Client: The target is a MarR family transcriptional regulator: MDAEGNEKTMESLLRLDQQICFALYGAAHAFTRAYKPLLDPIGLTYPQYLVMMALWEKETSTVKALGEMLGLDSGTLSPLLKRLEHAGLITRKRGTVDERQVLVALTPKGADLKKEGVKIMAAIGGATGCGLEELAQLRDQVNALKEGLSRP

The starting minibinder is: SYKKAIAEVEIKSENDTVIIDVELELLGSDGDLLLVYQKNPKEIEIDGKKLNIQLMIIRDDDGSLTVFLNQLRKKPGEKPKPLPATILKAEFVN

The predicted pose of the binder on its target:
Amino acid sequence: MDAEGNEKTMESLLRLDQQICFALYGAAHAFTRAYKPLLDPIGLTYPQYLVMMALWEKETSTVKALGEMLGLDSGTLSPLLKRLEHAGLITRKRGTVDERQVLVALTPKGADLKKEGVKIMAAIGGATGCGLEELAQLRDQVNALKEGLSRP
Amino acid sequence: SYKKAIAEVEIKSENDTVIIDVELELLGSDGDLLLVYQKNPKEIEIDGKKLNIQLMIIRDDDGSLTVFLNQLRKKPGEKPKPLPATILKAEFVN
Repeated sequence: MDAEGNEKTMESLLRLDQQICFALYGAAHAFTRAYKPLLDPIGLTYPQYLVMMALWEKETSTVKALGEMLGLDSGTLSPLLKRLEHAGLITRKRGTVDERQVLVALTPKGADLKKEGVKIMAAIGGATGCGLEELAQLRDQVNALKEGLSRP
Repeated sequence: SYKKAIAEVEIKSENDTVIIDVELELLGSDGDLLLVYQKNPKEIEIDGKKLNIQLMIIRDDDGSLTVFLNQLRKKPGEKPKPLPATILKAEFVN
């Protein structure tokens, strides 16, 4: 409180529109809403699309490796994989070398969807109204913040 | 393998049409699937207004082409009116 008793400075500091955490919360939800009409025609939810992107980068992975790449625990990842398998996009099989591992692989149908995934990536860029360089800089800044928050 | 594309693109509004020539460079590929983009945004004039745009073109494995037009915002939160774009011709170059 200043010498004049101005309490509006403190109220200004606690406004939602001044909070970085709320801005990121809102942006994440805005992306989910923007992706939905783009993903509905190919039958994917946004989390399923992220799983598919990880697999398009590597055609085969373990459930453990996917969880690490995506930052998802098994309770979140397992239902996503079951839905993708039911849709015929992936298979899951125990490893022949290490039977404790579950291998996840794209089916031909799942691999073929990559071209639609690339079109969706191009379309979401247009929804932002941001140039590719601006988006890359923003991504790097958000990732640096995320890494800082995740350190012990 | 291809590294660039040269394209003629038609951009329409309700009352105006602009045809532009653009050079696009490779952003990524997977087999026969190609994604090319304008590295440098291009200023166009349509409906008497100057706009900055950035195009992307995908060539599918069957040779079909899709164009995506991004209107770069002039100020935060601006949401521009969609502008349909059509590829009139394209040449992919090494």

Consultant: Every structure and binding outcome here is computed, and none is measured.

Client: How does L27M, N70S, L72F compare with the starting design in predicted affinity? Binder L27 grazes target L132, N70 meets target G126 and hydrogen-bonds to the C130 backbone, and L72 rests on target G131.

Consultant: It is predicted to fall far short, so the start remains the parent. No reliable complex emerges, leaving the responsible change unclear.

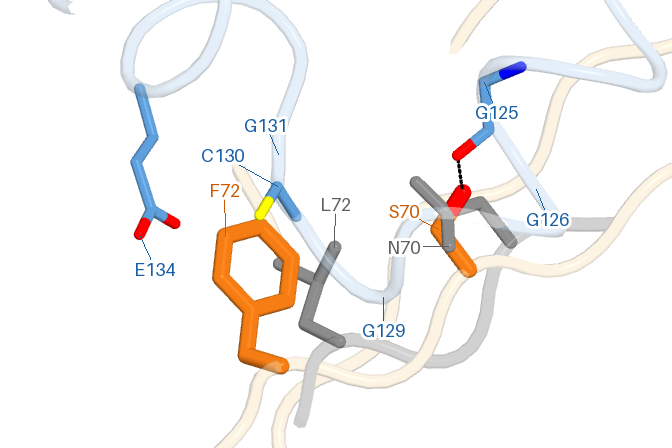
N70S and L72F near target G126, C130 and G131, with old side chains gray, new ones orange and target residues blue. Each close-up shows one of several predicted models, with close polar atoms joined by dashes; some don't hold up in repeat predictions, and the text doesn't count them.

Client: Is E14K predicted to out-bind the parent? Binder E14 sits in a loop without lasting target contact.

Consultant: No, the prediction is a tie, and the parent stays. K14 also makes no lasting contact, probably why reversing the charge matters little.

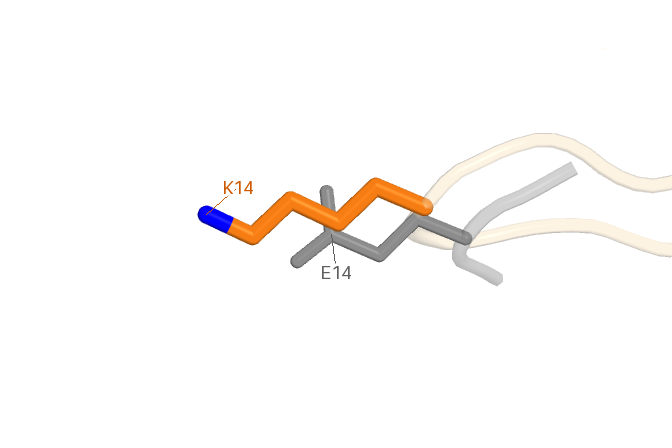
E14K, with no target residue close enough to draw.

Client: Tell me whether Q54R, I58F, D60V is predicted to bind better or worse. Binder Q54 touches target L132 and hydrogen-bonds to its backbone, I58 lies against target V118 and K119, and D60 forms a salt bridge with K119.

Consultant: Worse, by prediction, so we keep the parent. The binding arrangement is uncertain. Replacing an acid with valine beside the target's lysine may contribute, but no change is isolated.

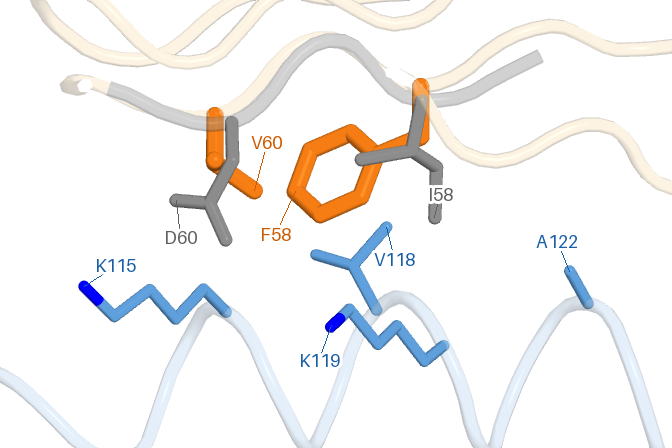
I58F and D60V near target K115, V118, K119 and A122.

Client: Does L35A, M56F, T66E strengthen or weaken the modelled complex? Binder L35 brushes target V118 and M121, M56 contacts target A122, and T66 has no regular partner.

Consultant: It is predicted to do neither, and the parent stands. A35 brushes only V118, F56 reaches A122 and L132, E66 pairs with target K119, and binder N70 adds target G125. Extra contacts evidently need not improve the prediction.

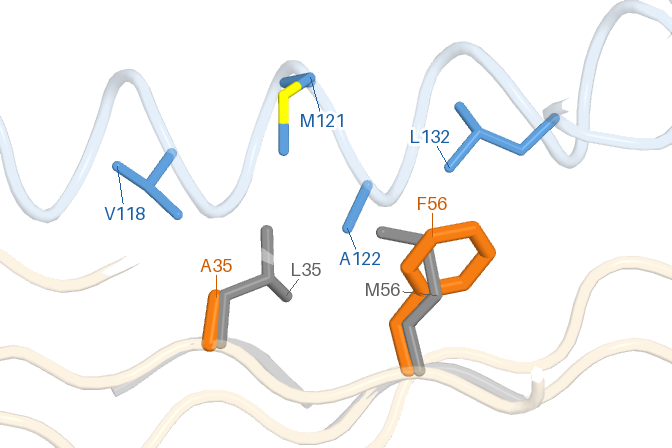
M56F and L35A near target V118, M121, A122 and L132.

Client: Where does M56I, F68E, N70Y land? Binder M56 touches target A122, F68 covers target K119, A122 and A123, and N70 meets G126 and the C130 backbone.

Consultant: Above the parent in predicted binding, so it becomes the new parent. I56 contacts target L132, while E68 keeps only A122 and A123. Y70 hydrogen-bonds to the A122 backbone and lies across A122, G125, G126 and L132; binder P80 gains target G129. Glycines leave the helix backbone exposed, which may suit a flat ring, though this variant cannot apportion credit.

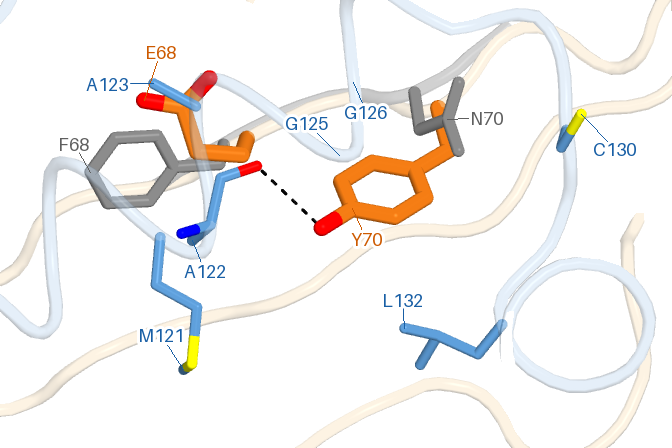
N70Y and F68E near target A122, A123, G125, G126 and L132.

Client: How does I56M look for predicted binding? Binder I56 sits against target L132.

Consultant: Poor: predicted binding deteriorates, so isoleucine stays. M56 touches both A122 and L132, so lost contact is no explanation. Perhaps the stiffer, branched isoleucine better suits this strand.

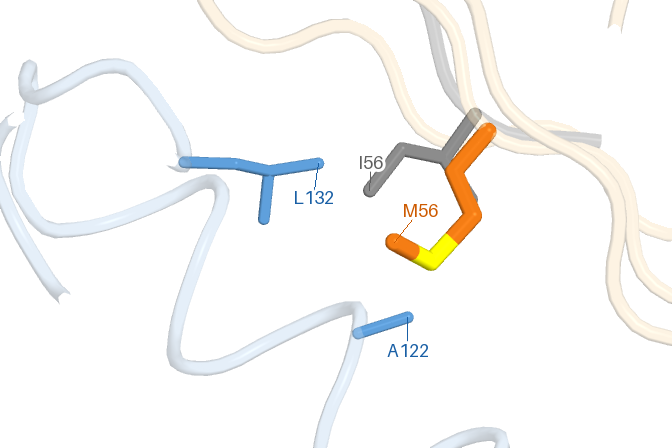
I56M near target A122 and L132.

Client: How does E68F compare with the parent? Binder E68 touches target A122 and A123.

Consultant: It is predicted to outperform the parent and replaces it. F68 keeps both alanines and regains target K119. Their methyl groups and the lysine's hydrocarbon stem likely favor a ring over a carboxylate. The earlier gain probably came despite F68E.

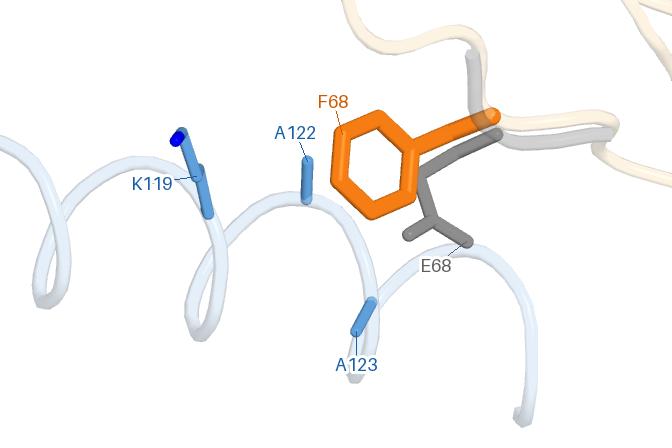
E68F near target K119, A122 and A123.

Client: Is L33M, I56L, Y70K expected to out-bind this parent? Binder L33 contacts target K115 and V118, I56 meets L132, and Y70 spans A122, the helix glycines and L132.

Consultant: No, it is predicted to fall far short and is dropped. M33 keeps the same partners, but L56 only skims A122. K70 touches target G125, G126 and C130, hydrogen-bonding to the C130 backbone, and binder L72 loses target G131. Positions 56 and 70 both leave L132, a plausible cost.

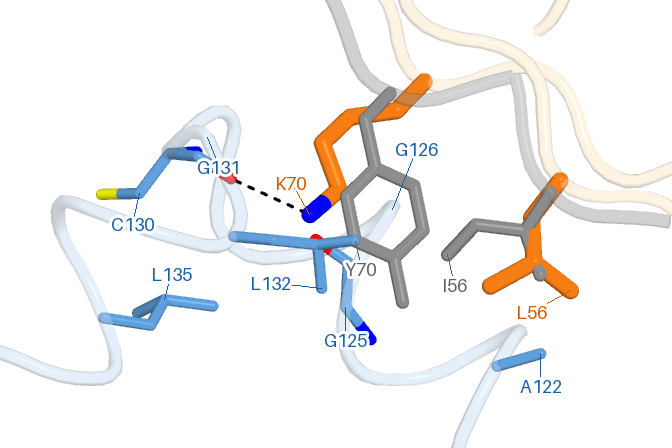
Y70K and I56L near target A122, G125, G126, C130 and L132.

Client: Tell me whether Y70N alone is predicted to bind better or worse. It replaces that tyrosine, with its hydrogen bond to the target's A122 backbone.

Consultant: Much worse in the prediction, so tyrosine stays. N70 touches G126 and bonds to the C130 backbone; binder I56 gains A122, while P80 loses G129. Asparagine apparently cannot replace the ring's broad coverage, even with a hydrogen bond of its own.

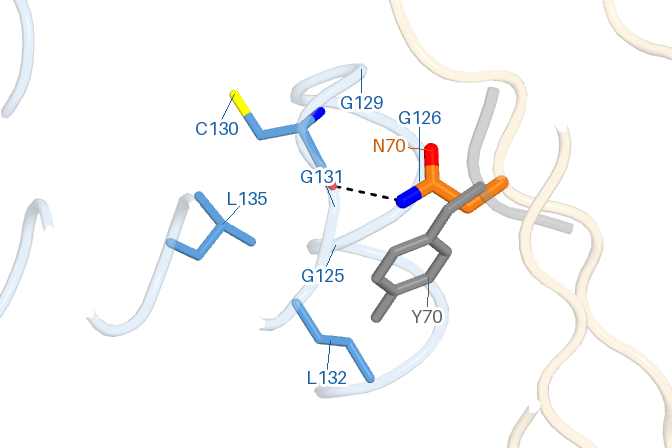
Y70N near target G125, G126, C130 and L132.

Client: Does L33K, L34Q, Q71N strengthen or weaken the modelled complex? Binder L33 lies against target K115 and V118, L34 has no lasting contact, and Q71 grazes target G129 and C130.

Consultant: It is predicted to strengthen it, and becomes the parent. K33 only brushes K115, and N71 only G129. Q34 now contacts K115 and V118 and hydrogen-bonds to the K115 backbone. Binder Q38 gains L132 as Y37 loses it, L35 loses V118, and P80 loses G129. That strand may be repositioned, letting Q34's amide reach the backbone, but no single change can be credited.

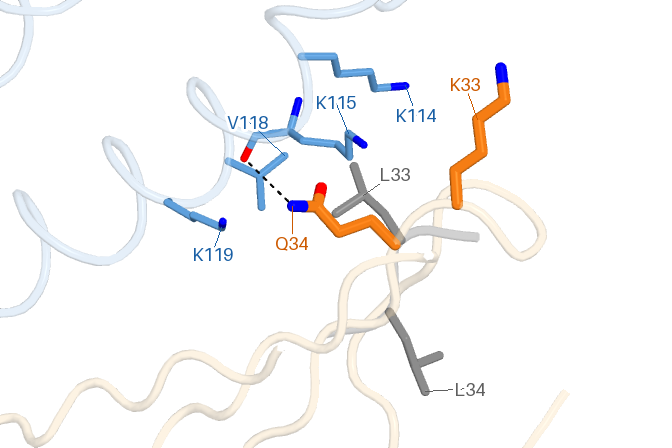
L34Q and L33K near target K114, K115, V118 and K119.

Client: Where does I56T, D60R, Y70F land? Binder I56 touches target L132, D60 pairs with target K119, and Y70 lies on the helix, bonded to the A122 backbone.

Consultant: Far below the parent in predicted binding, so it is set aside. No dependable complex is modelled. Arginine could repel K119, phenylalanine lacks tyrosine's hydroxyl, and threonine is less hydrophobic than isoleucine; any might contribute.

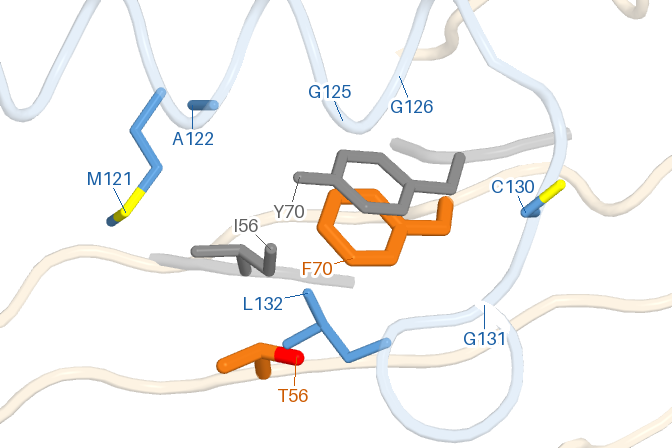
Y70F and I56T near target A122, G125, G126 and L132.

Client: How does I56F, D60E, R73S look? Binder I56 meets L132 and D60 pairs with K119. R73 rests against target G129, shares a backbone hydrogen bond with it, and forms a salt bridge with target E134.

Consultant: Very poor: predicted binding drops sharply, and the parent stays. F56 and E60 keep their partners, but S73 has none. Binder K74 and P80 gain G129, while Q38 and Q54 stop nestling against L132 and D61 loses its salt bridge with target K115. Losing the arginine anchor is a plausible cause, though not isolated.

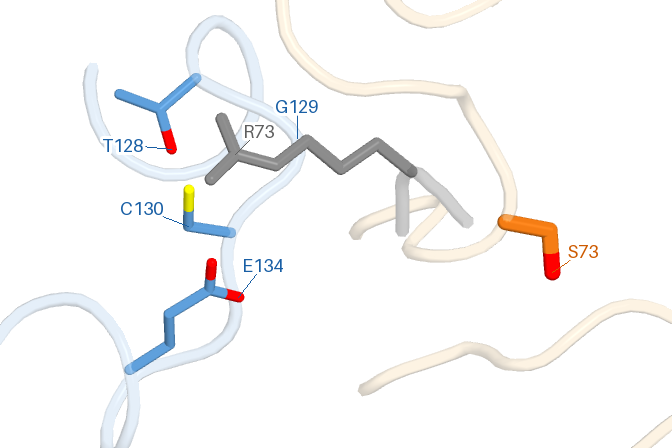
R73S near target T128, G129, C130 and E134.

Client: How does Q38L, Q54V, L72I compare with the parent? Binder Q38 and Q54 touch target L132, Q54 also bonding to its backbone, and L72 covers target C130 and G131.

Consultant: It is predicted to fall short and is not kept. L38 and V54 still touch L132, but the hydrogen bond is gone, and I72 keeps only G131. Binder N40 gains L132 and a hydrogen bond to target E133, I56 moves from L132 to A122, and Y70 loses A122 entirely. The lost backbone bonds may outweigh the gains.

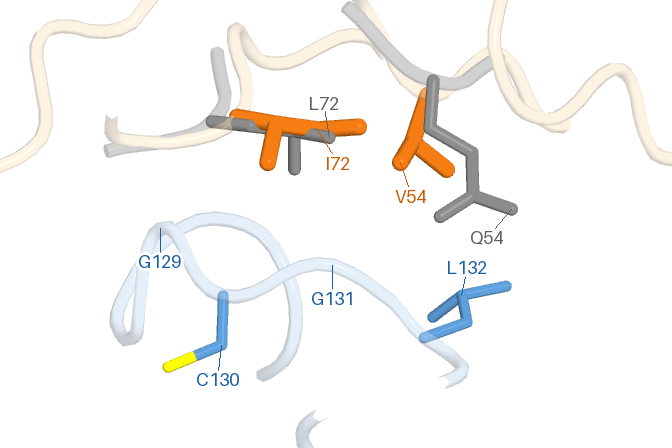
L72I and Q54V near target G129, C130, G131 and L132.

Client: Is Q38L, I56W, T66W predicted to out-bind the parent? Binder Q38 and I56 contact target L132, and T66 skims target K119.

Consultant: No, it is predicted to fall far short, and the parent stands. Its placement on the target is unreliable, so crowding by the tryptophans is only a guess.

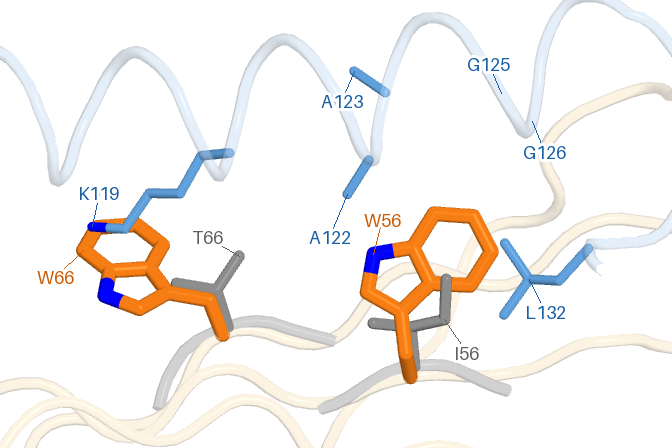
I56W and T66W near target K119, A122 and L132, with the variant laid onto the parent's pose.

Client: Tell me whether I56A, T66P, F68L is expected to bind better or worse. Binder I56 meets target L132, T66 skims K119, and F68 covers K119, A122 and A123.

Consultant: Far worse, by prediction, and it is dropped. No trustworthy complex emerges. Smaller side chains may leave gaps, and proline may disrupt the strand.

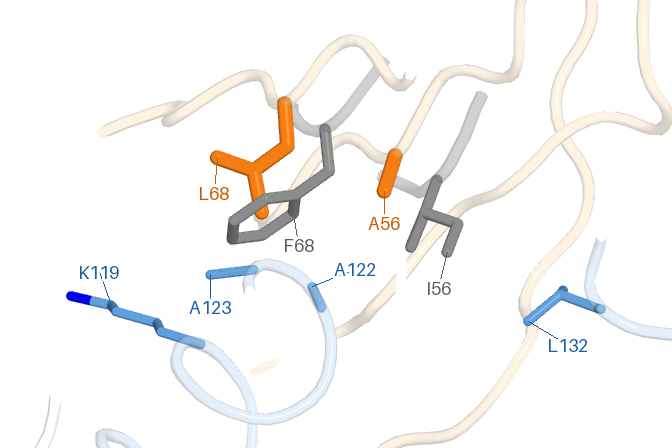
F68L and I56A near target K119, A122, A123 and L132.

Client: Which design is best overall?

Consultant: The parent carrying L33K, L34Q, M56I, N70Y and Q71N, with a confidently modelled interface and far better predicted binding than the start: SYKKAIAEVEIKSENDTVIIDVELELLGSDGDKQLVYQKNPKEIEIDGKKLNIQLIIIRDDDGSLTVFLYNLRKKPGEKPKPLPATILKAEFVN

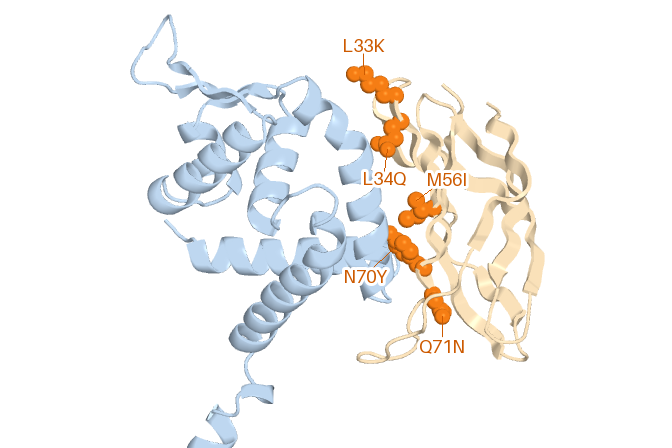
The final complex, with the target pale blue, the binder pale orange and side chains that differ from the start as orange spheres.

Client: What does this target want from a binder?

Consultant: The predictions favor aromatic cover over the target helix's small residues: binder Y70 across A122, G125 and G126, bonded to the backbone, and F68 over K119, A122 and A123. They also favor branched I56 against target L132. Single changes support these three choices.

The remaining preferences are less certain. Binder D30, D61 and D60 offer acids to target K114, K115 and K119, respectively, with hydrophobic I58 against V118. The amides of binder Q34 and Q54 reach the backbone at target K115 and L132, and Q38 also touches L132. Binder L72 covers the target's loop, while positively charged R73 holds G129 and E134.

The predictions argue against asparagine at binder position 70, glutamate at 68 and methionine at 56. More tentatively, avoid removing D60's charge, R73's salt bridge or Q54's hydrogen bond, and avoid crowding the strands with tryptophan or interrupting them with proline.